# Fitting a helical minibinder to a greasy, charged surface

How does a small protein cover a hydrophobic surface that is interrupted by arginines? Nonpolar side chains favor burial, while charged ones need water or a polar partner, and a binder has to accommodate both. That was the problem posed by our target, a transcriptional control protein from Planctomycetota, or possibly one domain of it.

The target sequence was: MPSRTQGQNEDRNEVFVRLLAGIQRRLFLYVMVLVADPQEAEEIVQDVSVVLWQRFEDFRPEEDFFRWACGIARHEVLKHRQRSARAARPFSPEFLEQIANHAVSVVETADERREALRECLHELQPHHRELLNQRYFQQMSTEQIAQLRGKSVEAIRRMLHRIRMAVLKCIQQKLRTAEEAA

The starting binder, 66 residues long, was: MDKETAFEKLLELINIVDQILKDNGMNGEDGFWVLQIIIEPIIWVLIEKLKKDDKKDDKKDDKKKK

Predicted complex (target, then binder):
Amino acid sequence: MPSRTQGQNEDRNEVFVRLLAGIQRRLFLYVMVLVADPQEAEEIVQDVSVVLWQRFEDFRPEEDFFRWACGIARHEVLKHRQRSARAARPFSPEFLEQIANHAVSVVETADERREALRECLHELQPHHRELLNQRYFQQMSTEQIAQLRGKSVEAIRRMLHRIRMAVLKCIQQKLRTAEEAA
Amino acid sequence: MDKETAFEKLLELINIVDQILKDNGMNGEDGFWVLQIIIEPIIWVLIEKLKKDDKKDDKKDDKKKK
């Protein structure tokens, strides 16, 4: 029962740690999509990591480790929602499952999306860039921006919404163009 | 879900998420990037639901014909 069994466990431990380390950022982002709360997401990722270890013998090496981890994360998010009596839950369980299906591909390409984002921010028209800078780089609240610009808070929120959608569309176009060139 | 309800819920959700990220120190390019990652899957699900509802409405109109 000897050194081979123990050596094989050590090899699996090293493989698991390497696999888990390789997906940590993406796993956190995936859970963030589902709960939209960084502190809650950290707690859930810790729980997911434990379950991944406990079930690692079920993981088949020909499978995608991140996608396997996403399946476990879905279940842990649902369990966490049942244990947590938070009043503001953005989605029903059914809607959450649909979001979870789309989130895998978005998170898998998160690095490419980050590079596309930088290009898209550079291409913004000056008045959109000024508003985005105020909200995100100068860290002004929408109330402060509204006061500064002499507009209603809702007008600022709608302007930000248009910028967010324009950037999202721009990112998708950049990803499409990169795929076609490859 | 109708288009007006979906749009209203999306705006409210985005504003809530945006504020949560700000409150947790996720600012600048990183904060905006995380926000974009979160909202994209939500938008895809809403688009799929709206396409489904359009097909359902077409079927209802056909059934109302006599």

Every structure here was computed, and every effect on binding was inferred from those models rather than measured. The binder met the target with two helices and the loop between them. Each variant was built on, and compared with, the best design so far, which I'll call the template.

## The edge of the first helix and the face of the second

Let's begin with isoleucine 16 to glutamine, which seemed to leave predicted complex formation unaffected. In the binder's first helix, Ile16 had no steady target contact, and glutamine only grazed the target's Pro90. Such a peripheral position apparently tolerated either a greasy or a polar side chain. The template stayed as it was.

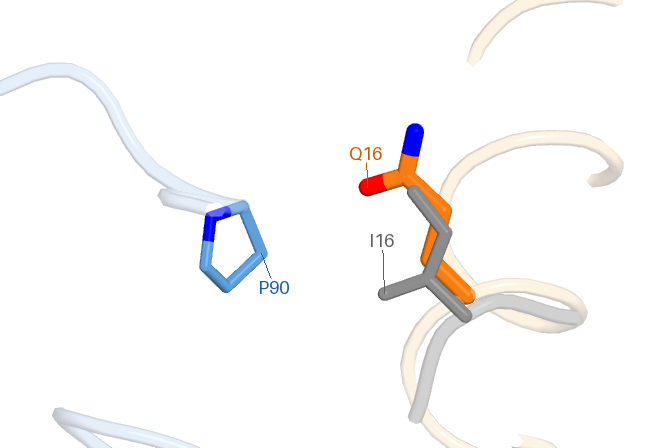
Isoleucine 16 to glutamine near the target's Pro90, with the old side chain in gray, the new one in orange and target residues in blue. Here and below, any dashes link polar atoms that lie close in one sampled model; only those that persist from model to model count as bonds in the text.

So, glutamate 40 to tyrosine, in the second helix, versus the template: the variant was predicted to bind far more weakly. Glutamate had rested on the target's Val106 and Leu168, with a salt bridge to Arg113 and a hydrogen bond to Gln172. Tyrosine lay against Arg164, Met165 and Leu168 instead. The pose shifted, and the binder's Asp18 lost its salt bridge to Arg164. The ring's new packing apparently could not repay the lost polar interactions.

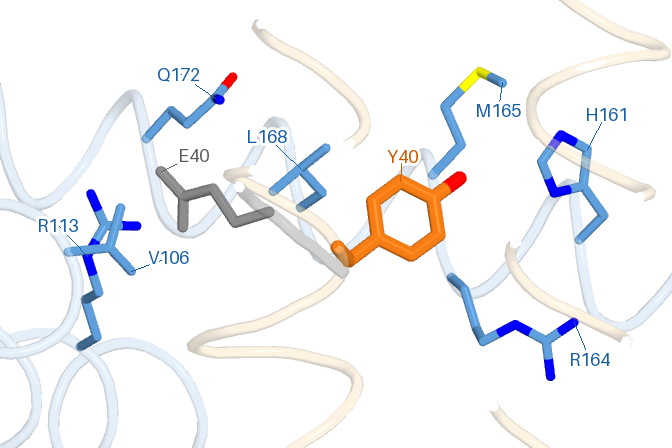
Glutamate 40 to tyrosine, with the target's Val106, Arg113, Arg164, Met165, Leu168 and Gln172.

When aspartate 30 to alanine was paired with isoleucine 43 to leucine, the variant came out level with the template in the predictions. Alanine gave up a salt bridge to the target's Arg114, and leucine merely brushed Met165 and Leu168, where isoleucine had packed. Neither original contact seemed essential, but there was no gain to carry forward.

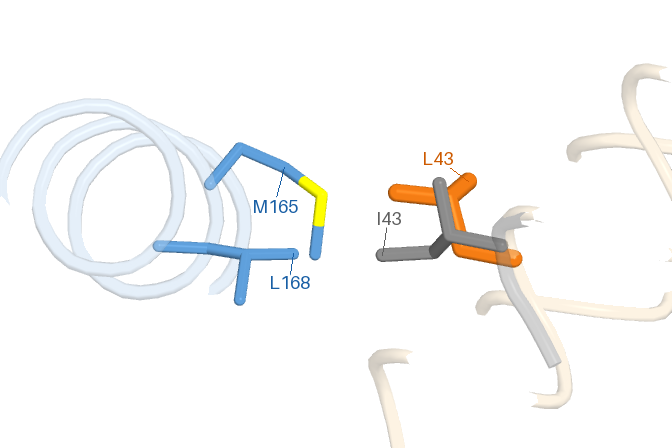
Isoleucine 43 to leucine beside the target's Met165 and Leu168.

Relative to the template, phenylalanine 32 to tryptophan with glutamate 48 to asparagine seemed to strongly disfavor the modelled complex. Phe32 had occupied a pocket lined by the target's Leu117, Leu121, Leu132, Tyr136, Arg164 and Val167, while Glu48 had hydrogen-bonded to His102. The variant could not be placed reliably. Tryptophan may have been too large for the pocket, although the change at 48 could also have contributed.

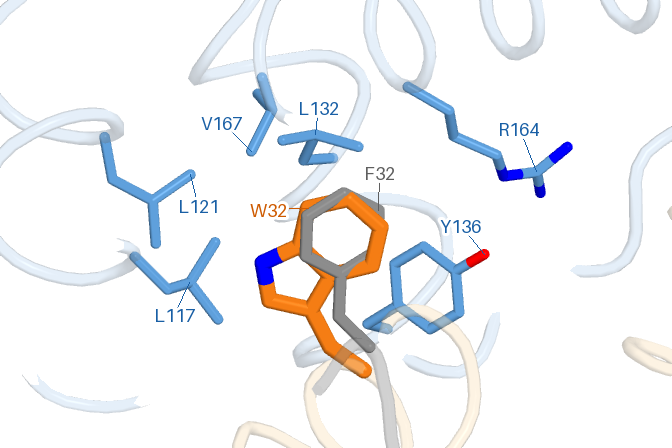
Phenylalanine 32 to tryptophan among the target's Leu117, Leu121, Leu132, Tyr136, Arg164 and Val167.

What about isoleucine 37 to arginine? Its predicted binding was much weaker than the template's. Isoleucine had packed against the target's Val106, Ala110 and Arg113, and with arginine no trustworthy binding arrangement emerged. We can only infer the cause, but a long, positive side chain beside Arg113 would invite both crowding and repulsion.

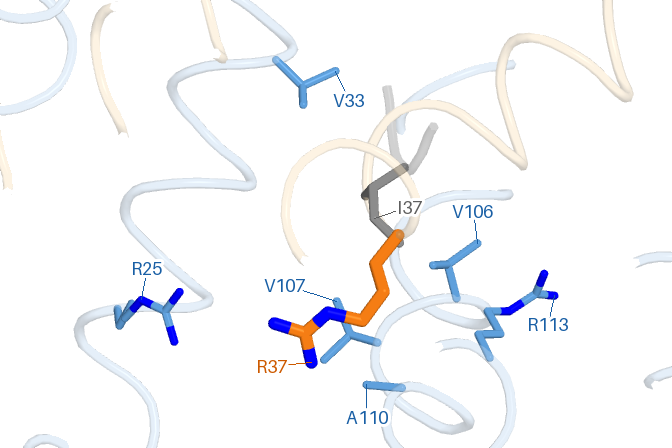
Isoleucine 37 to arginine, with the target's Arg25, Val33, Val106, Ala110 and Arg113.

Glutamate 40 to leucine, together with valine 45 to serine, finished far behind the template in the models. Leucine touched the target's Arg164 and Leu168 but could not replace the bonds to Arg113 and Gln172. Serine left valine's nonpolar seat on Phe95, Gln98 and Ile99 and just reached His102. The pose shifted again, and either substitution could have been responsible.

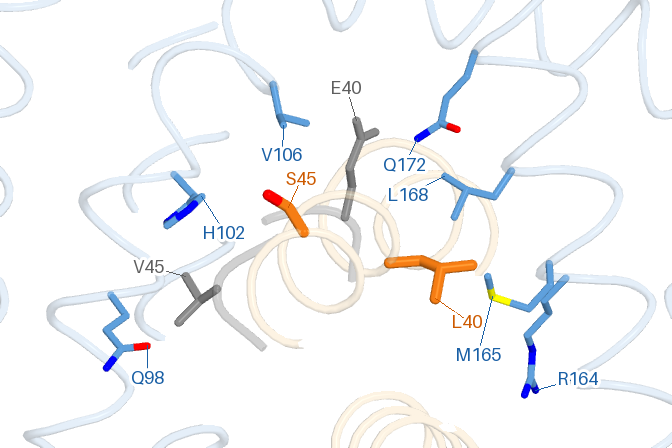
Glutamate 40 to leucine and valine 45 to serine, with the target's Gln98, His102, Val106, Arg164, Leu168 and Gln172.

Phenylalanine 32 to glutamine with leucine 46 to phenylalanine appeared to work heavily against predicted complex formation. The model settled on no dependable pose. Glutamine would put a polar amide in the largely hydrophobic pocket, and position 46 would bring more bulk to the target's Phe95, where leucine had rested. Both replacements of Phe32 thus suggested that the pocket suited phenylalanine, though neither was tested alone.

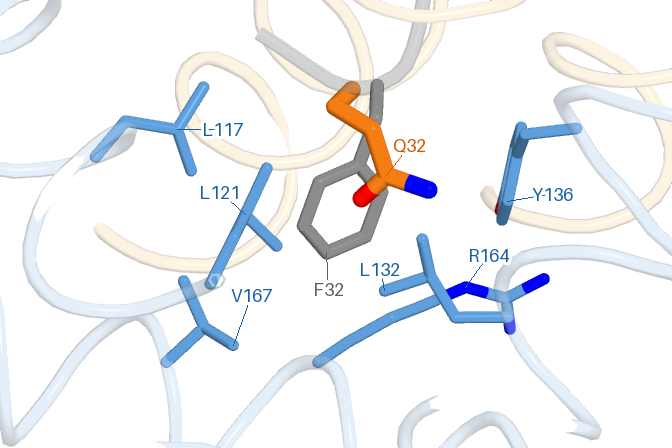
Phenylalanine 32 to glutamine, laid onto the earlier design's pose, among the target's Leu117, Leu121, Leu132, Tyr136, Arg164 and Val167.

Now, asparagine 15 to glutamine plus glutamate 40 to phenylalanine: this variant was expected to bind more weakly than the template. Position 15 kept its contact with the target's Arg157. Phenylalanine, like tyrosine, turned to Arg164, Met165 and Leu168, and as the pose moved, the binder's Gly28 lost its backbone hydrogen bond to Tyr136. Every uncharged replacement at 40 had sacrificed the Arg113 salt bridge, a plausible common cause of the setbacks.

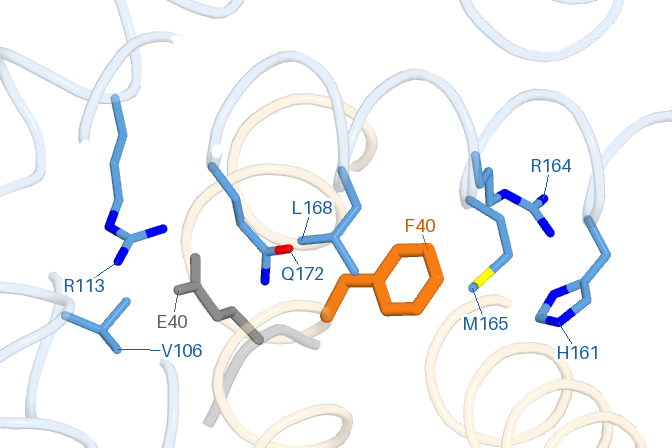
Glutamate 40 to phenylalanine, with the target's Val106, Arg113, Arg164, Met165, Leu168 and Gln172.

## Along the first helix

Put to the same test, leucine 13 to valine came out about even with the template in predicted binding. Leucine had touched the target's Pro90 and Phe91, and the shorter valine kept only Phe91. A smaller hydrophobic group seemed sufficient here, and the starting design remained the template.

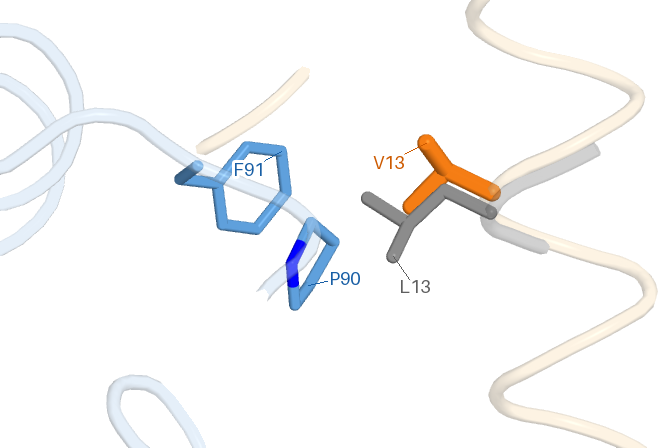
Leucine 13 to valine beside the target's Pro90 and Phe91.

Leucine 11 to glutamate with leucine 21 to tyrosine seemed to disfavor the computed complex sharply. Leu11 had packed on the target's His161, whereas glutamate only skimmed Arg157 and Arg164, forming no salt bridge. Tyr21 lost leucine's faint contacts with the target's Met32 and Pro38, and the binder's Asp18 lost its bridge to Arg164. The blame could not be divided, but placing an acid near arginines was no guarantee of pairing.

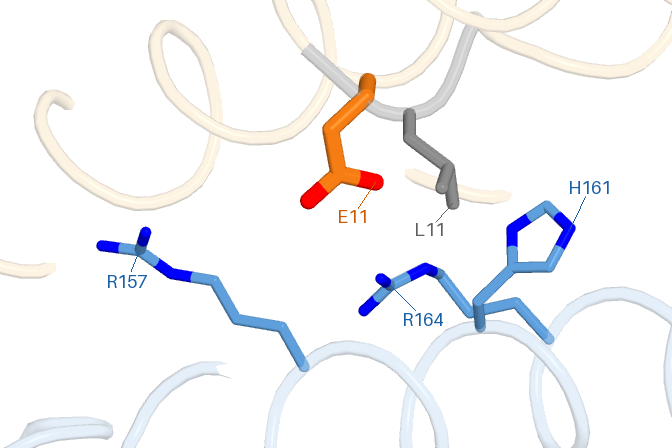
Leucine 11 to glutamate near the target's Arg157, His161 and Arg164.

So, leucine 11 to phenylalanine, on its own, versus the template: the variant was predicted to bind more tightly. The ring kept the contact with the target's His161 and extended across Glu154, Arg157 and Arg158. Charged residues still have hydrocarbon stems, and a broad aromatic face probably covered these better than leucine could. This variant became the template.

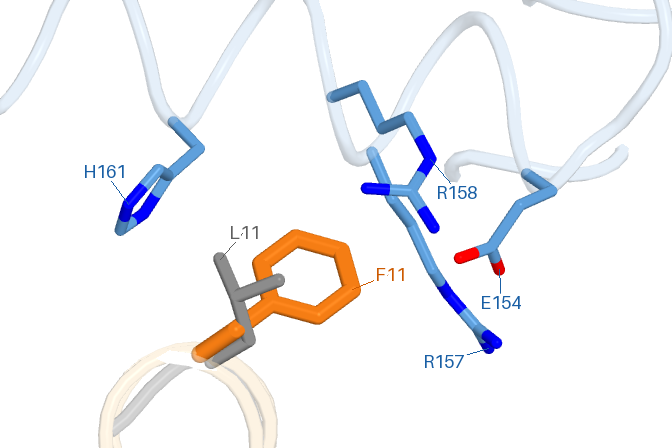
Leucine 11 to phenylalanine against the target's Glu154, Arg157, Arg158 and His161.

Glutamine 19 to glutamate landed level with that new template in the calculations. Both side chains made only glancing contact with the target's Arg135. The added negative charge found no salt bridge, presumably remaining in water, and the substitution was not kept.

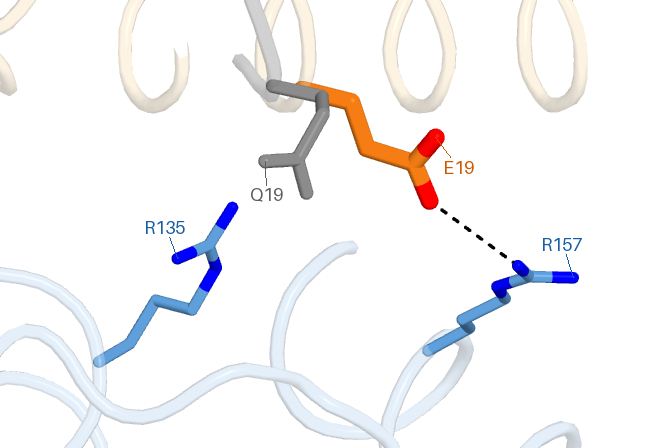
Glutamine 19 to glutamate near the target's Arg135 and Arg157.

## Around the loop and across both helices

Asparagine 27 to leucine, combined with isoleucine 38 to leucine, appeared to make the modelled complex much less favorable. In the loop, position 27 still lay on the target's Gln139, and in the second helix, position 38 still met the target's Met32 and Val33. Farther away, the binder's Phe11 lost touch with Arg157 and Arg158. The local contacts did not explain so large a drop.

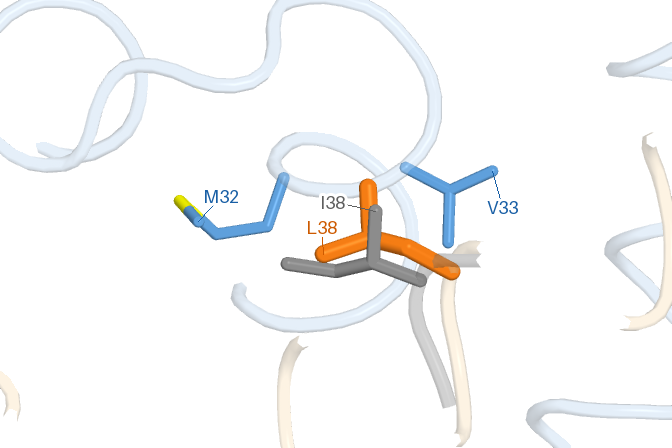
Isoleucine 38 to leucine beside the target's Met32 and Val33.

And glutamate 29 to serine with glutamine 36 to serine? Predicted binding was far weaker than the template's. The binder's Glu29 had formed salt bridges with the target's Arg114 and Arg118 while resting on Phe137, and serine retained only Phe137. At 36, the hydrogen bond to the backbone of Arg164 gave way to a slight touch on Leu168. Serine was probably too short for either job, though the two losses were not separated.

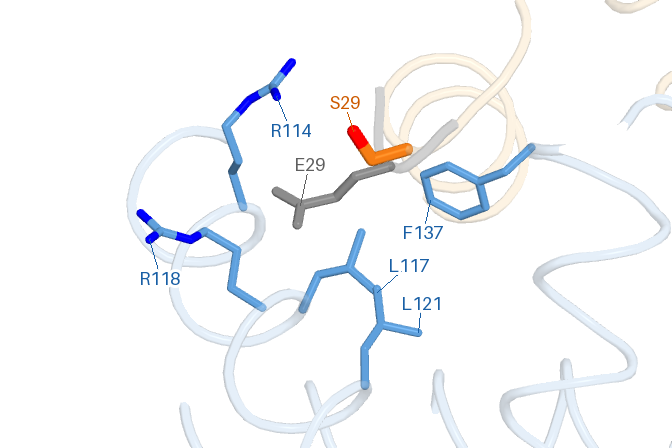
Glutamate 29 to serine, with the target's Arg114, Leu117, Arg118, Leu121 and Phe137.

Lysine 22 to phenylalanine, tested with isoleucine 37 to glutamate, came out ahead of the template in the predictions. Lys22, late in the first helix, had hydrogen-bonded to the backbone of the target's Gln139, but had also held a positive charge close to Arg135. Phenylalanine removed that charge and spread over Arg135, Gln139, Met140 and Ser141.

Meanwhile, Glu37 traded isoleucine's packing on Val106 and Ala110 for contact with the target's Leu29 and a salt bridge to Arg113. Recall how poorly arginine had fared there: both results fitted a preference for avoiding positive charge beside Arg113. Neither substitution could claim the gain alone, and both entered the template.

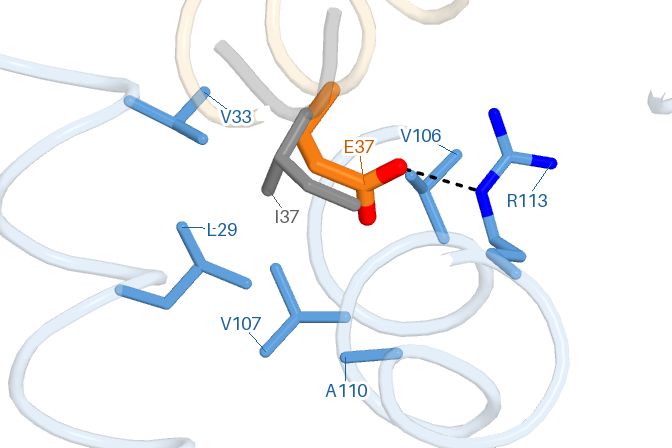
Isoleucine 37 to glutamate, with the target's Leu29, Val33, Val106, Ala110 and Arg113.

Relative to this template, leucine 10 to threonine seemed to strongly disfavor predicted complex formation. Leu10, in the first helix, had come to rest on the target's His161, and threonine made no lasting contact. The binder's Glu29 and Glu37 also lost packing on the target's Arg118 and Leu29, respectively. Shorter, more polar and less suited to a helix, threonine may have unsettled the binder's wider fit.

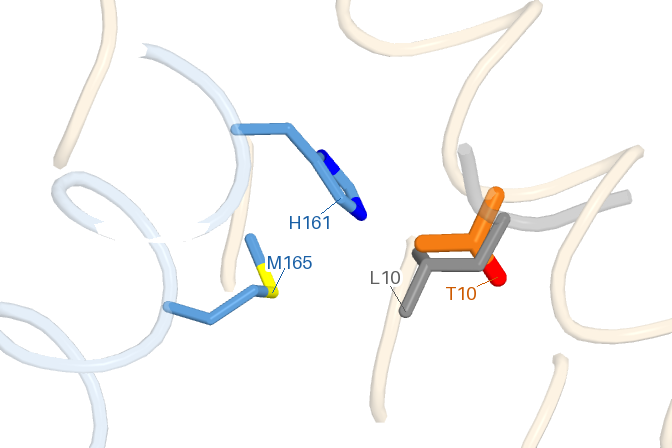
Leucine 10 to threonine near the target's His161 and Met165.

## The interface as a whole

The best design overall carried leucine 11 to phenylalanine, lysine 22 to phenylalanine and isoleucine 37 to glutamate. It was predicted to bind better than the starting design, with a confidently modelled interface.

Its sequence was: MDKETAFEKLFELINIVDQILFDNGMNGEDGFWVLQEIIEPIIWVLIEKLKKDDKKDDKKDDKKKK

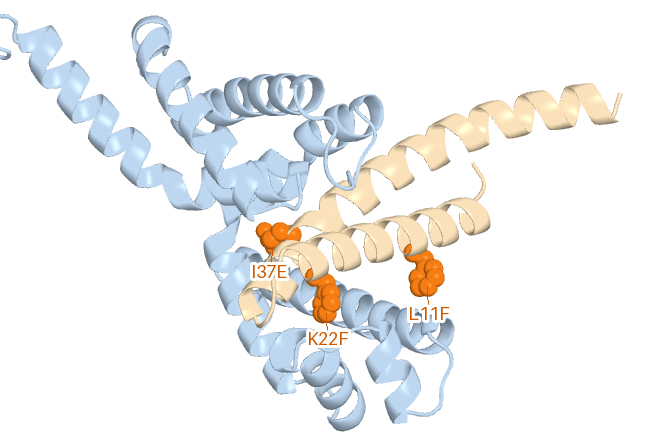
The whole final complex, with the target in pale blue, the binder in pale orange and the side chains that differ from the start as orange spheres.

So what did this target want? The predictions favored a hydrophobic core, with the binder's Phe32 in the pocket around the target's Leu117 and Tyr136, and its Val45 against the target's Phe95 and Ile99. On the first helix they favored leucine at 10, beside the target's His161, and aromatic rings over the stems of charged residues, most clearly at 11 and, as part of a pair, at 22.

Around that core they favored acids that actually reached the target's arginines: Glu29 for Arg114 and Arg118, and Glu37 and Glu40 for Arg113. Asp18, never varied, paired with Arg135 and Arg164, while Gln36 supplied a hydrogen bond to the target's backbone. Binder positions 13, 16, 19, 30 and 43 tolerated the changes tried.

The models argued against positive charge at 37, uncharged replacements at 40 and threonine at 10. On the less direct evidence of paired substitutions, they also discouraged a larger or polar side chain at 32, an acid at 11, leucine at 27 and 38, and trimming 29, 36 or 45 to serine.